Side-chain replacements in an antibody Fv directed at an Rha family phage regulatory protein

The target is the Rha family phage regulatory protein of Amedibacillus dolichus.

Target sequence: MNKLEVYDFRGQKVTDSRIVAEMVGMQHKDLLEKVRYYTSILEGGKLRSHDFFIPSEYKSKQNKTLPCYLLTKKGCEMVANKLWIYS

Starting Fv, with heavy chain (HC) and light chain (LC) each numbered sequentially: VH: QVQLQESGPGLVKPSETLSLTCTVSGYSISDAANWGWIRQPPGKGLEWIGSIGLYDSTYYNPSLKTRVTISVDTSKNQFSLKLSSVTAADTAVYYCARIRIILDLSSDSTSYYFVIWGQGTMVTVSS VL: QSALTQPPSASGSPGQSVTISCTGTSSNIGGGNYVSWYQQHPGKAPKLMIYEDSERPSGVPDRFSGSKSGNTASLTVSGLQAEDEADYYCSSYDSSLGIVFGGGTKLTVL

Predicted starting complex, target first:
């Protein structure tokens, strides 16, 4: 059970997959792989994956465009249940 | 320590656009955060104007939404407020602030709070 | 016309306790959303005193305490001191209006 800092995004409260990766002690690339897998499961189950994980991008320190996700509350809950994140 | 400083004209004519800038020191605005604007007419209470979060995503007070634009300039470490078509009712002290938004995953509860405030700047709308 | 209702004034003598109420609706406080409290001295910016109903930021004395029950949040100032004379505002998230404030309470130390 956790409290998370979130950010406004298009009327939703989201957090960034890079922040989630740091919080759970996971490399960002490994979290991205898990989120892509969850996205495929959600779409196969006729759920809207963007209700959980919103594909996004960021600029690295070298100004390269790299992928990330914005996680909604539902996305954070799904990751927490699969990664045993609790307070 | 993070500090916020408002700047801009203290006097704006009716029908024109009020334009303010908040300079952030001690924190890179390109890092994840929520920033906001609040105003207070003389002798009256506080009114939230709007906020800006990730990727220039904005959230505005519905009563002001059609007139408000909030933006970020990462090269200057600043964020800005524009309020169009002003009238005397827009005369107020304007504050910028850092906002924290906390989501409690165990409940359907949200916390919004203004953790750091600028000093405020008075804007008068007058001919 | 504030979305959150506060008494316009409150008073107490030095050393006494004073409680300021903040009443909302099911779309804000009554829906379980957290309350924050701000102190504002004349001519100064507001200062965060309580967040998440009852948490104090570093540097805020423990004589400031917050609580919430149902639609109503409360700020209690115990051991009242002269510097506590200020305006106090509550704030919460509202599902329709966004961030809302109470109308403010002027606290007078007698």
């Amino acid at each position: 059970m956790n409290k998370l800092e979130v950010y406004d995004f298009r009327g939703q409260k989201v957090t960034d997959s890079r922040i989630v990766a740091e919080m759970v002690g996971m490399q960002h690339k490994d979290l991205l792989e898990k989120v892509r897998y969850y996205t495929s499961i959600l779409e196969g189950g006729k759920l809207r994956s963007h209700d959980f994980f919103i594909p996004s991008e960021y600029k690295s320190k070298q100004n390269k465009t790299l992928p990330c996700y914005l996680l909604t509350k539902k996305g954070c809950e799904m990751v927490a249940n699969k990664l045993w994140i609790y307070s | 320590q993070v500090q916020l400083q408002e700047s801009g004209p203290g006097l704006v004519k009716p029908s024109e656009t009020l334009s303010l800038t908040c300079t952030v020191s001690g924190y890179s605005i390109s890092d994840a955060a929520n920033w906001g604007w609040i105003r207070q007419p003389p002798g009256k209470g506080l009114e939230w104007i709007g906020s800006i979060g990730l990727y220039d995503s904005t959230y505005y007070n519905p009563s002001l939404k059609t007139r408000v634009t909030i933006s970020v300039d990462t090269s200057k470490n600043q964020f800005s407020l524009k309020l169009s078509s002003v009238t005397a009712a827009d005369t107020a002290v304007y504050y910028c602030a850092r906002i924290r938004i906390i989501l409690d995953l165990s409940s359907d509860s949200t916390s919004y709070y203004f953790v750091i405030w600028g000093q405020g700047t008075m804007v008068t709308v007058s001919s | 016309q504030s979305a959150l209702t506060q008494p316009p004034s409150a008073s107490g003598s030095p050393g006494q306790s004073v409680t300021i109420s903040c009443t909302g609706t099911s779309s804000n406080i009554g829906g379980g959303n957290y309350v924050s409290w701000y102190q504002q001295h004349p001519g100064k910016a507001p200062k965060l005193m309580i967040y998440e109903d009852s948490e104090r930021p570093s540097g805020v004395p423990d004589r400031f305490s917050g609580s919430k029950s149902g639609n109503t949040a409360s700020l209690t100032v115990s051991g009242l001191q002269a510097e506590d004379e200020a305006d106090y505002y509550c704030s919460s998230y509202d599902s329709s209006l966004g961030i809302v404030f109470g109308g403010g309470t002027k606290l007078t130390v007698l």

Every structure and every effect on binding described here is a computational prediction, not a measurement.

1. The first design changes HC leucine 103 to arginine. The leucine rests against target Val6 and Lys73 and forms a backbone hydrogen bond with Leu4. Predicted binding is weaker, so the starting Fv remains the template, the best design so far. Arginine keeps the same contacts, but its positive charge may be unwelcome beside a valine and a lysine.

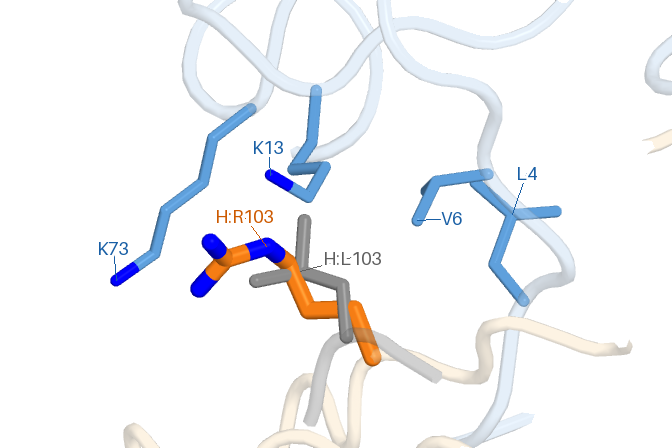
HC leucine 103 (gray) to arginine (orange), with target Leu4, Val6, Lys13 and Lys73 (blue). Only one of the repeated predictions is pictured each time, with dashes for its possible hydrogen bonds; the discussion ignores those that don't recur across predictions.

2. This design changes HC tyrosine 55 to glutamate and HC aspartate 104 to valine. The tyrosine touches target Phe9 and Leu70 and hydrogen-bonds to Asp16, while the aspartate lies against Lys3. The modelled interaction gets stronger, and both replacements enter the template. HC Glu55 retains the Phe9 contact and forms a salt bridge with target Arg10, and HC Val104 still meets Lys3. The new charge pair is a plausible cause, although neither replacement is tested alone.

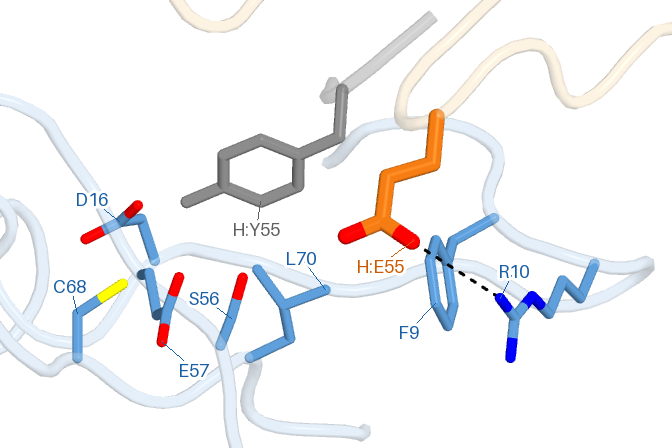
HC tyrosine 55 to glutamate, with target Phe9, Arg10, Asp16 and Leu70.

3. The replacement of HC asparagine 34 with aspartate alters a residue that touches target Tyr7 and hydrogen-bonds to the backbone of Val6 and Asp8. It is predicted to be deleterious. The bond to Val6 disappears, probably because aspartate lacks the amide donor, and a negative charge now sits near target Asp8.

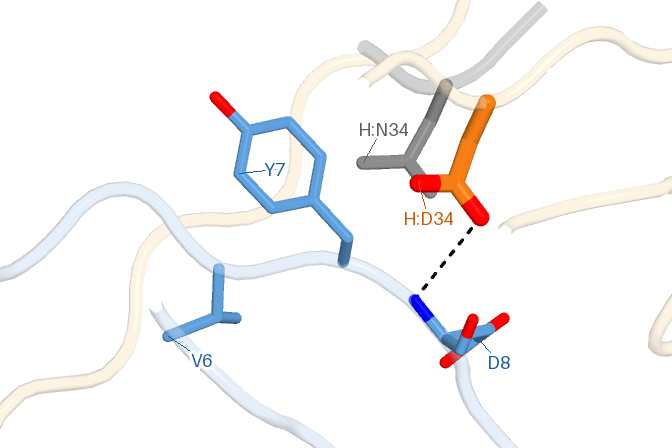
HC asparagine 34 to aspartate, with target Val6, Tyr7 and Asp8.

4. The HC replacements here are glycine 53 to tyrosine, serine 57 to isoleucine and aspartate 108 to valine. On the target, the glycine grazes Asp8, the serine meets Phe9 and bonds to the Arg10 backbone, and the aspartate pairs with Lys73. Predicted binding is much weaker, and the Fv cannot be placed reliably. Crowding or lost polar bonds could be responsible.

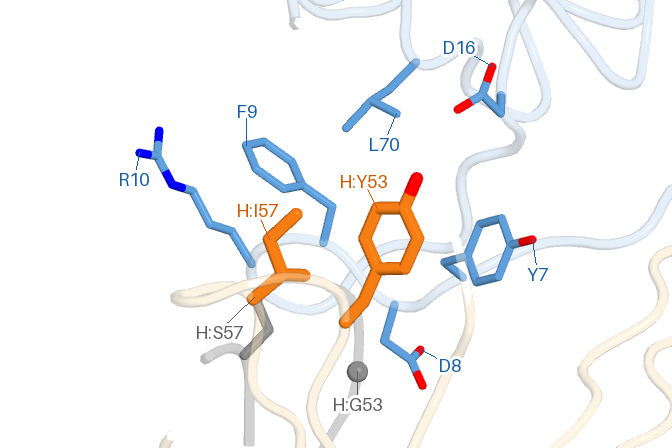
HC serine 57 to isoleucine and glycine 53 to tyrosine, with target Tyr7 through Arg10.

5. The next design changes HC serine 106 to phenylalanine. The serine hydrogen-bonds to target Asn2. Predicted binding is stronger, and this becomes the template. HC Phe106 lies against the target's helical residues Glu77, Ala80 and Asn81, and its backbone bonds to Glu77. The ring probably helps by covering surface that serine cannot reach.

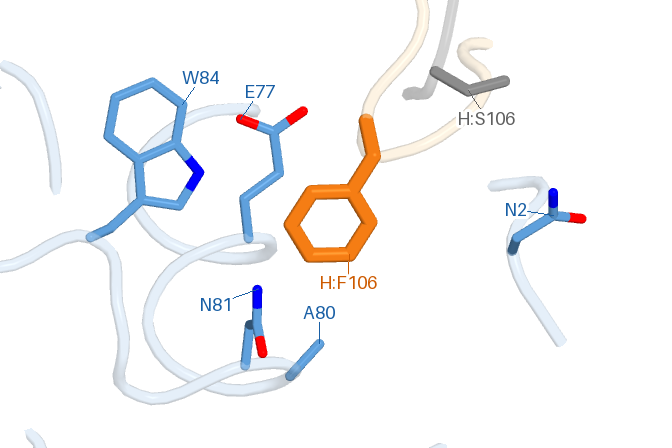
HC serine 106 to phenylalanine, with target Asn2, Glu77, Ala80 and Asn81.

6. Three HC replacements are combined: asparagine 34 to glutamine, isoleucine 101 to tyrosine and isoleucine 102 to asparagine. The asparagine contacts target Val6 through Asp8, HC Ile101 meets Val6 and Lys13, and HC Ile102 covers Lys3 through Glu5. The modelled interaction gets far weaker, leaving no dependable structure. Larger side chains and lost nonpolar contact may spoil the fit along the target strand.

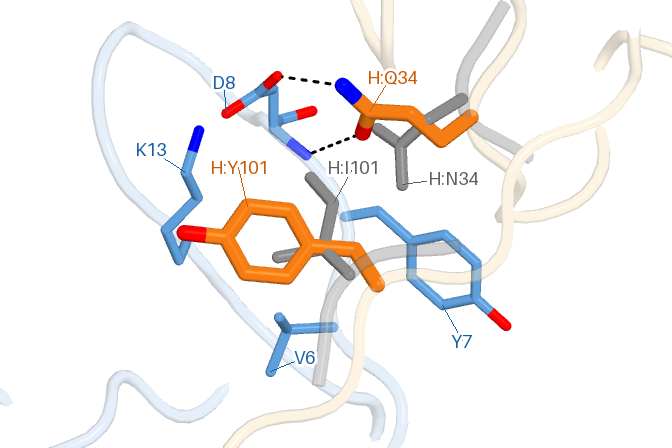
HC isoleucine 101 to tyrosine and asparagine 34 to glutamine, with target Val6, Tyr7, Asp8 and Lys13.

7. In the HC, this design changes leucine 103 to lysine, leucine 105 to threonine and serine 107 to aspartate. Their backbones bond to target Leu4, Asn2 and Lys73, respectively, and the leucines between them touch Val6, Lys13, Lys73, Cys76 and Glu77. The set is predicted to be strongly deleterious. Its binding mode is uncertain, but removing both leucines plausibly costs hydrophobic packing.

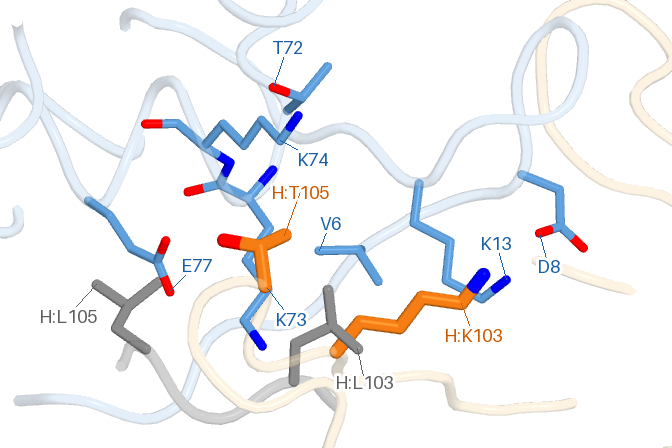
HC leucine 105 to threonine and leucine 103 to lysine, overlaid on the template pose, with target Val6, Lys13, Lys73 and Glu77.

8. The HC replacements are asparagine 34 to aspartate, leucine 54 to methionine and serine 107 to threonine. On the target, the asparagine bonds to the Val6 and Asp8 backbone, the leucine touches Tyr7 and Phe9, and the serine's backbone bonds to Lys73. Together they are predicted to be beneficial, and all join the template. Methionine and threonine preserve the earlier contacts, while the aspartate lies against target Tyr7 and Asp8 despite the like charge. HC Glu55 gains packing against target Arg10, and HC Ser57 moves its hydrogen bond to the Gly11 backbone. Since the aspartate alone is unfavorable in design 3, its companions or the newer template may offset its cost.

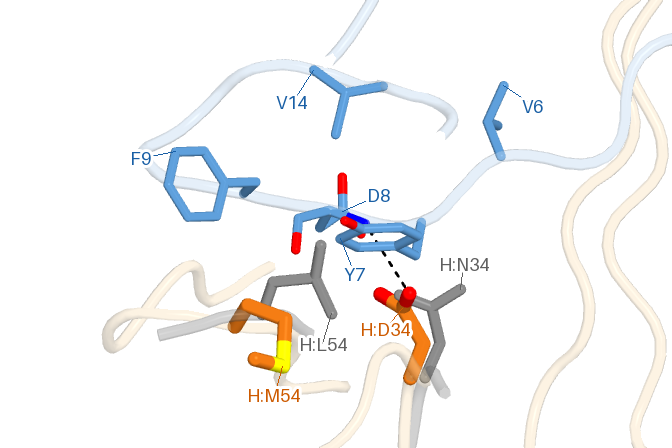
HC leucine 54 to methionine and asparagine 34 to aspartate, with target Val6 through Phe9.

9. This design changes LC glutamate 55 to lysine, at a position with no consistent target contact. The replacement is predicted to be neutral and is not retained. The lysine comes near target Lys3, but any repulsion is perhaps screened by solvent.

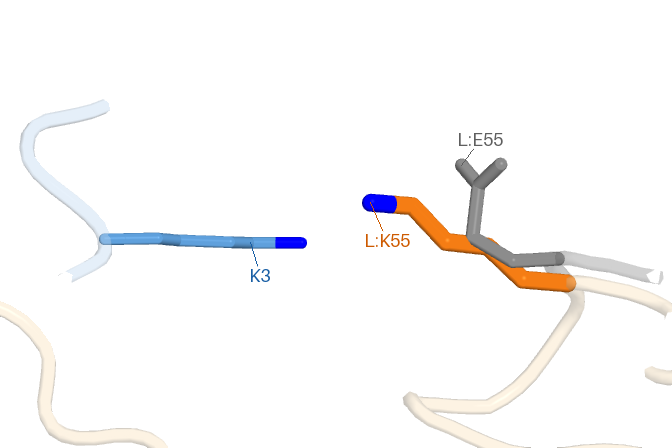
LC glutamate 55 to lysine, with target Lys3.

10. Next come HC phenylalanine 106 to alanine and HC aspartate 108 to glutamine. The ring covers target Glu77, Ala80 and Asn81, whereas the aspartate now only brushes Lys73. Predicted binding is far weaker, with no trustworthy placement. Loss of the ring seems the likelier cause, though it is not isolated.

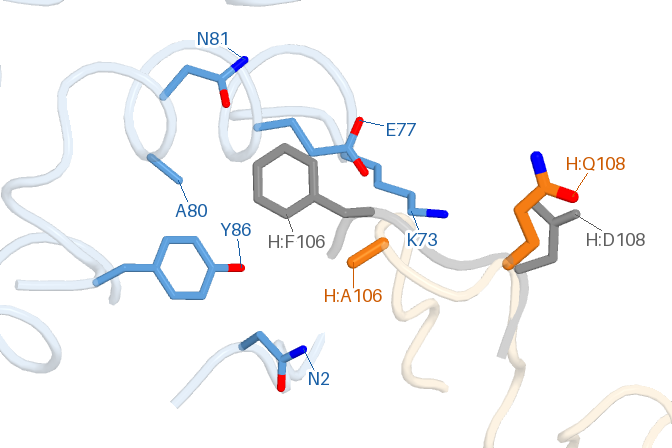
HC phenylalanine 106 to alanine and aspartate 108 to glutamine, overlaid on the template pose, with target Lys73, Glu77, Ala80 and Asn81.

11. This design pairs HC serine 57 to aspartate with HC isoleucine 101 to leucine. The serine touches target Asp8, Phe9 and the Gly11 backbone, and the isoleucine meets Val6 and Lys13. The modelled interaction gets much weaker, and no clear arrangement emerges. Repulsion from target Asp8 and altered branching beside Val6 are both possible explanations.

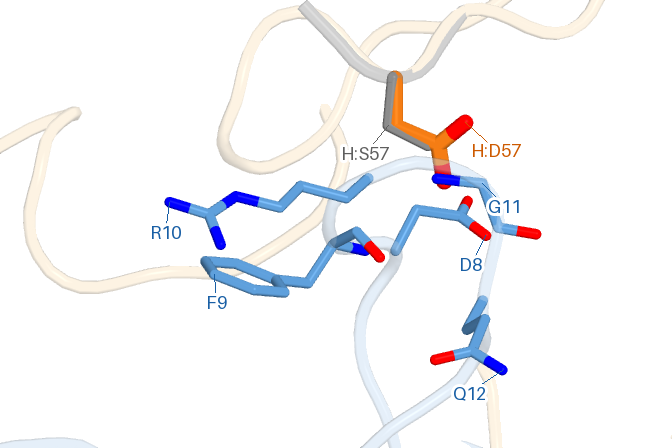
HC serine 57 to aspartate, overlaid on the template pose, with target Asp8 through Gln12.

12. The HC replacements are serine 57 to threonine, leucine 105 to isoleucine and phenylalanine 106 to glycine. On the target, the serine adjoins Asp8, Phe9 and Gly11, the leucine spans Asn2, Leu4, Cys76 and Glu77, and the ring covers the helix around Ala80. The combination is predicted to be highly deleterious, and its contacts cannot be assigned. Added branching near the backbone and a more flexible loop without its ring may each contribute.

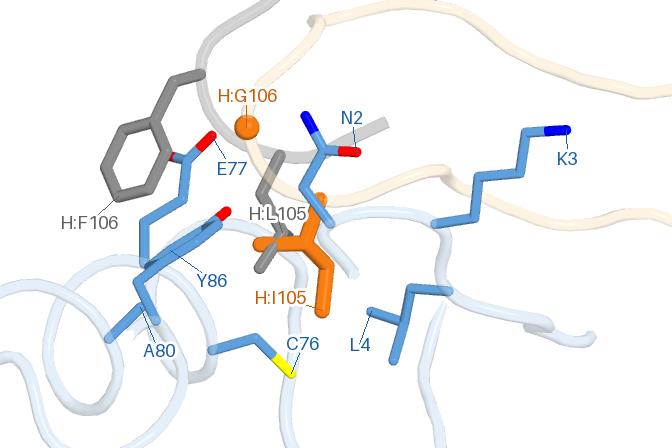
HC leucine 105 to isoleucine and phenylalanine 106 to glycine, overlaid on the template pose, with target Asn2, Leu4, Cys76, Glu77 and Ala80.

13. Changing HC alanine 33 to glutamine enlarges a residue that only skims target Tyr7. The result is weaker predicted binding. Glutamine makes marginal contact with target Glu5 and Tyr7, while HC Glu55 loses its packing against Arg10 and HC Ser57 bonds to that residue's backbone. These small shifts do not clearly explain the outcome.

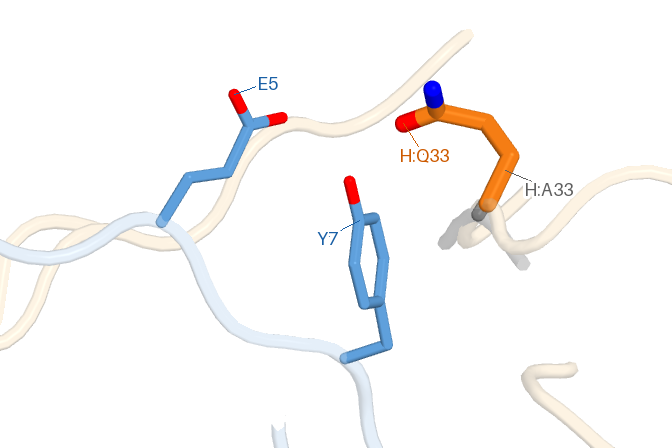
HC alanine 33 to glutamine, with target Glu5 and Tyr7.

14. This design repeats HC serine 57 to threonine and HC phenylalanine 106 to glycine, leaving HC Leu105 intact. The serine contacts target Asp8, Phe9 and Gly11, and the ring contacts Glu77, Ala80 and Asn81. The modelled interaction gets far weaker. The Fv shifts position, with the threonine just reaching target Arg10 and the glycine making no lasting contact. The loss in design 12 therefore does not require HC Ile105, but these two replacements cannot be separated.

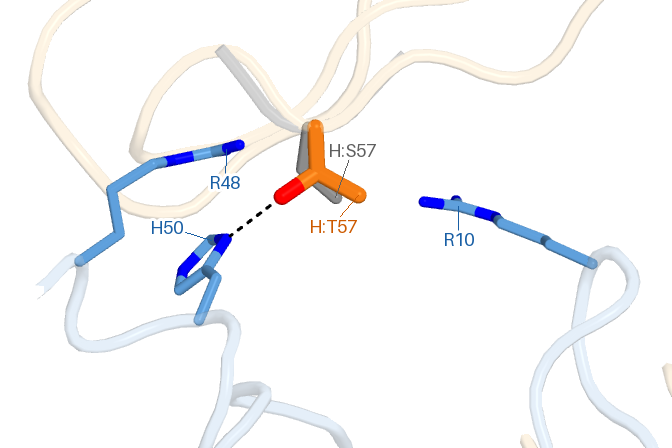
HC serine 57 to threonine, with the template overlaid on this design's pose beside target Arg10, Arg48 and His50.

15. Here the HC replacements are serine 57 to asparagine, leucine 103 to tyrosine and aspartate 108 to serine. On the target, the original serine meets Asp8, Phe9 and Gly11, the leucine sits among Val6, Lys13 and Lys73, and the aspartate grazes Lys73. Predicted binding is much weaker, and the geometry is unresolved. The larger residues may not fit where serine and leucine do.

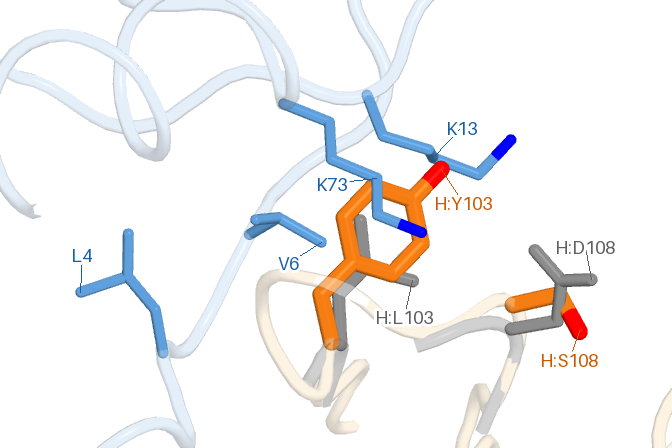
HC leucine 103 to tyrosine and aspartate 108 to serine, with target Leu4, Val6, Lys13 and Lys73.

Design 8 is the best overall, with far stronger predicted binding than the starting Fv and a confidently modelled interface. It carries HC Asp34, Met54, Glu55, Val104, Phe106 and Thr107.

Its sequence: VH: QVQLQESGPGLVKPSETLSLTCTVSGYSISDAADWGWIRQPPGKGLEWIGSIGMEDSTYYNPSLKTRVTISVDTSKNQFSLKLSSVTAADTAVYYCARIRIILVLFTDSTSYYFVIWGQGTMVTVSS VL: QSALTQPPSASGSPGQSVTISCTGTSSNIGGGNYVSWYQQHPGKAPKLMIYEDSERPSGVPDRFSGSKSGNTASLTVSGLQAEDEADYYCSSYDSSLGIVFGGGTKLTVL

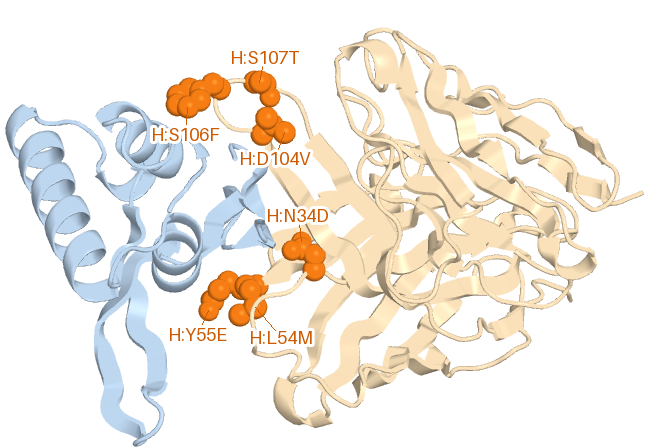
The final complex, with the target pale blue, the Fv pale orange and the replaced side chains as orange spheres.

The predictions favor a binder that pairs its backbone with target Asn2, Leu4, Val6 and Asp8 through HC Leu105, Leu103, Ile101 and Met54, all of which also supply nonpolar packing. They favor an aromatic ring at HC 106 against the helix around target Ala80, the only gain traced to a single replacement. Complementary charges accompany this core: HC Glu55 faces target Arg10, HC Arg100 faces Glu5, and LC Glu52 faces Lys3. A small hydrogen-bonding serine appears to suit HC 57, although it is only ever replaced alongside other residues.

The predictions disfavor arginine at HC 103, glutamine at HC 33 and aspartate introduced alone at HC 34. The largest predicted losses all come from combined replacements that disturb HC Ser57 or the hydrophobic residues from HC Ile101 to Phe106.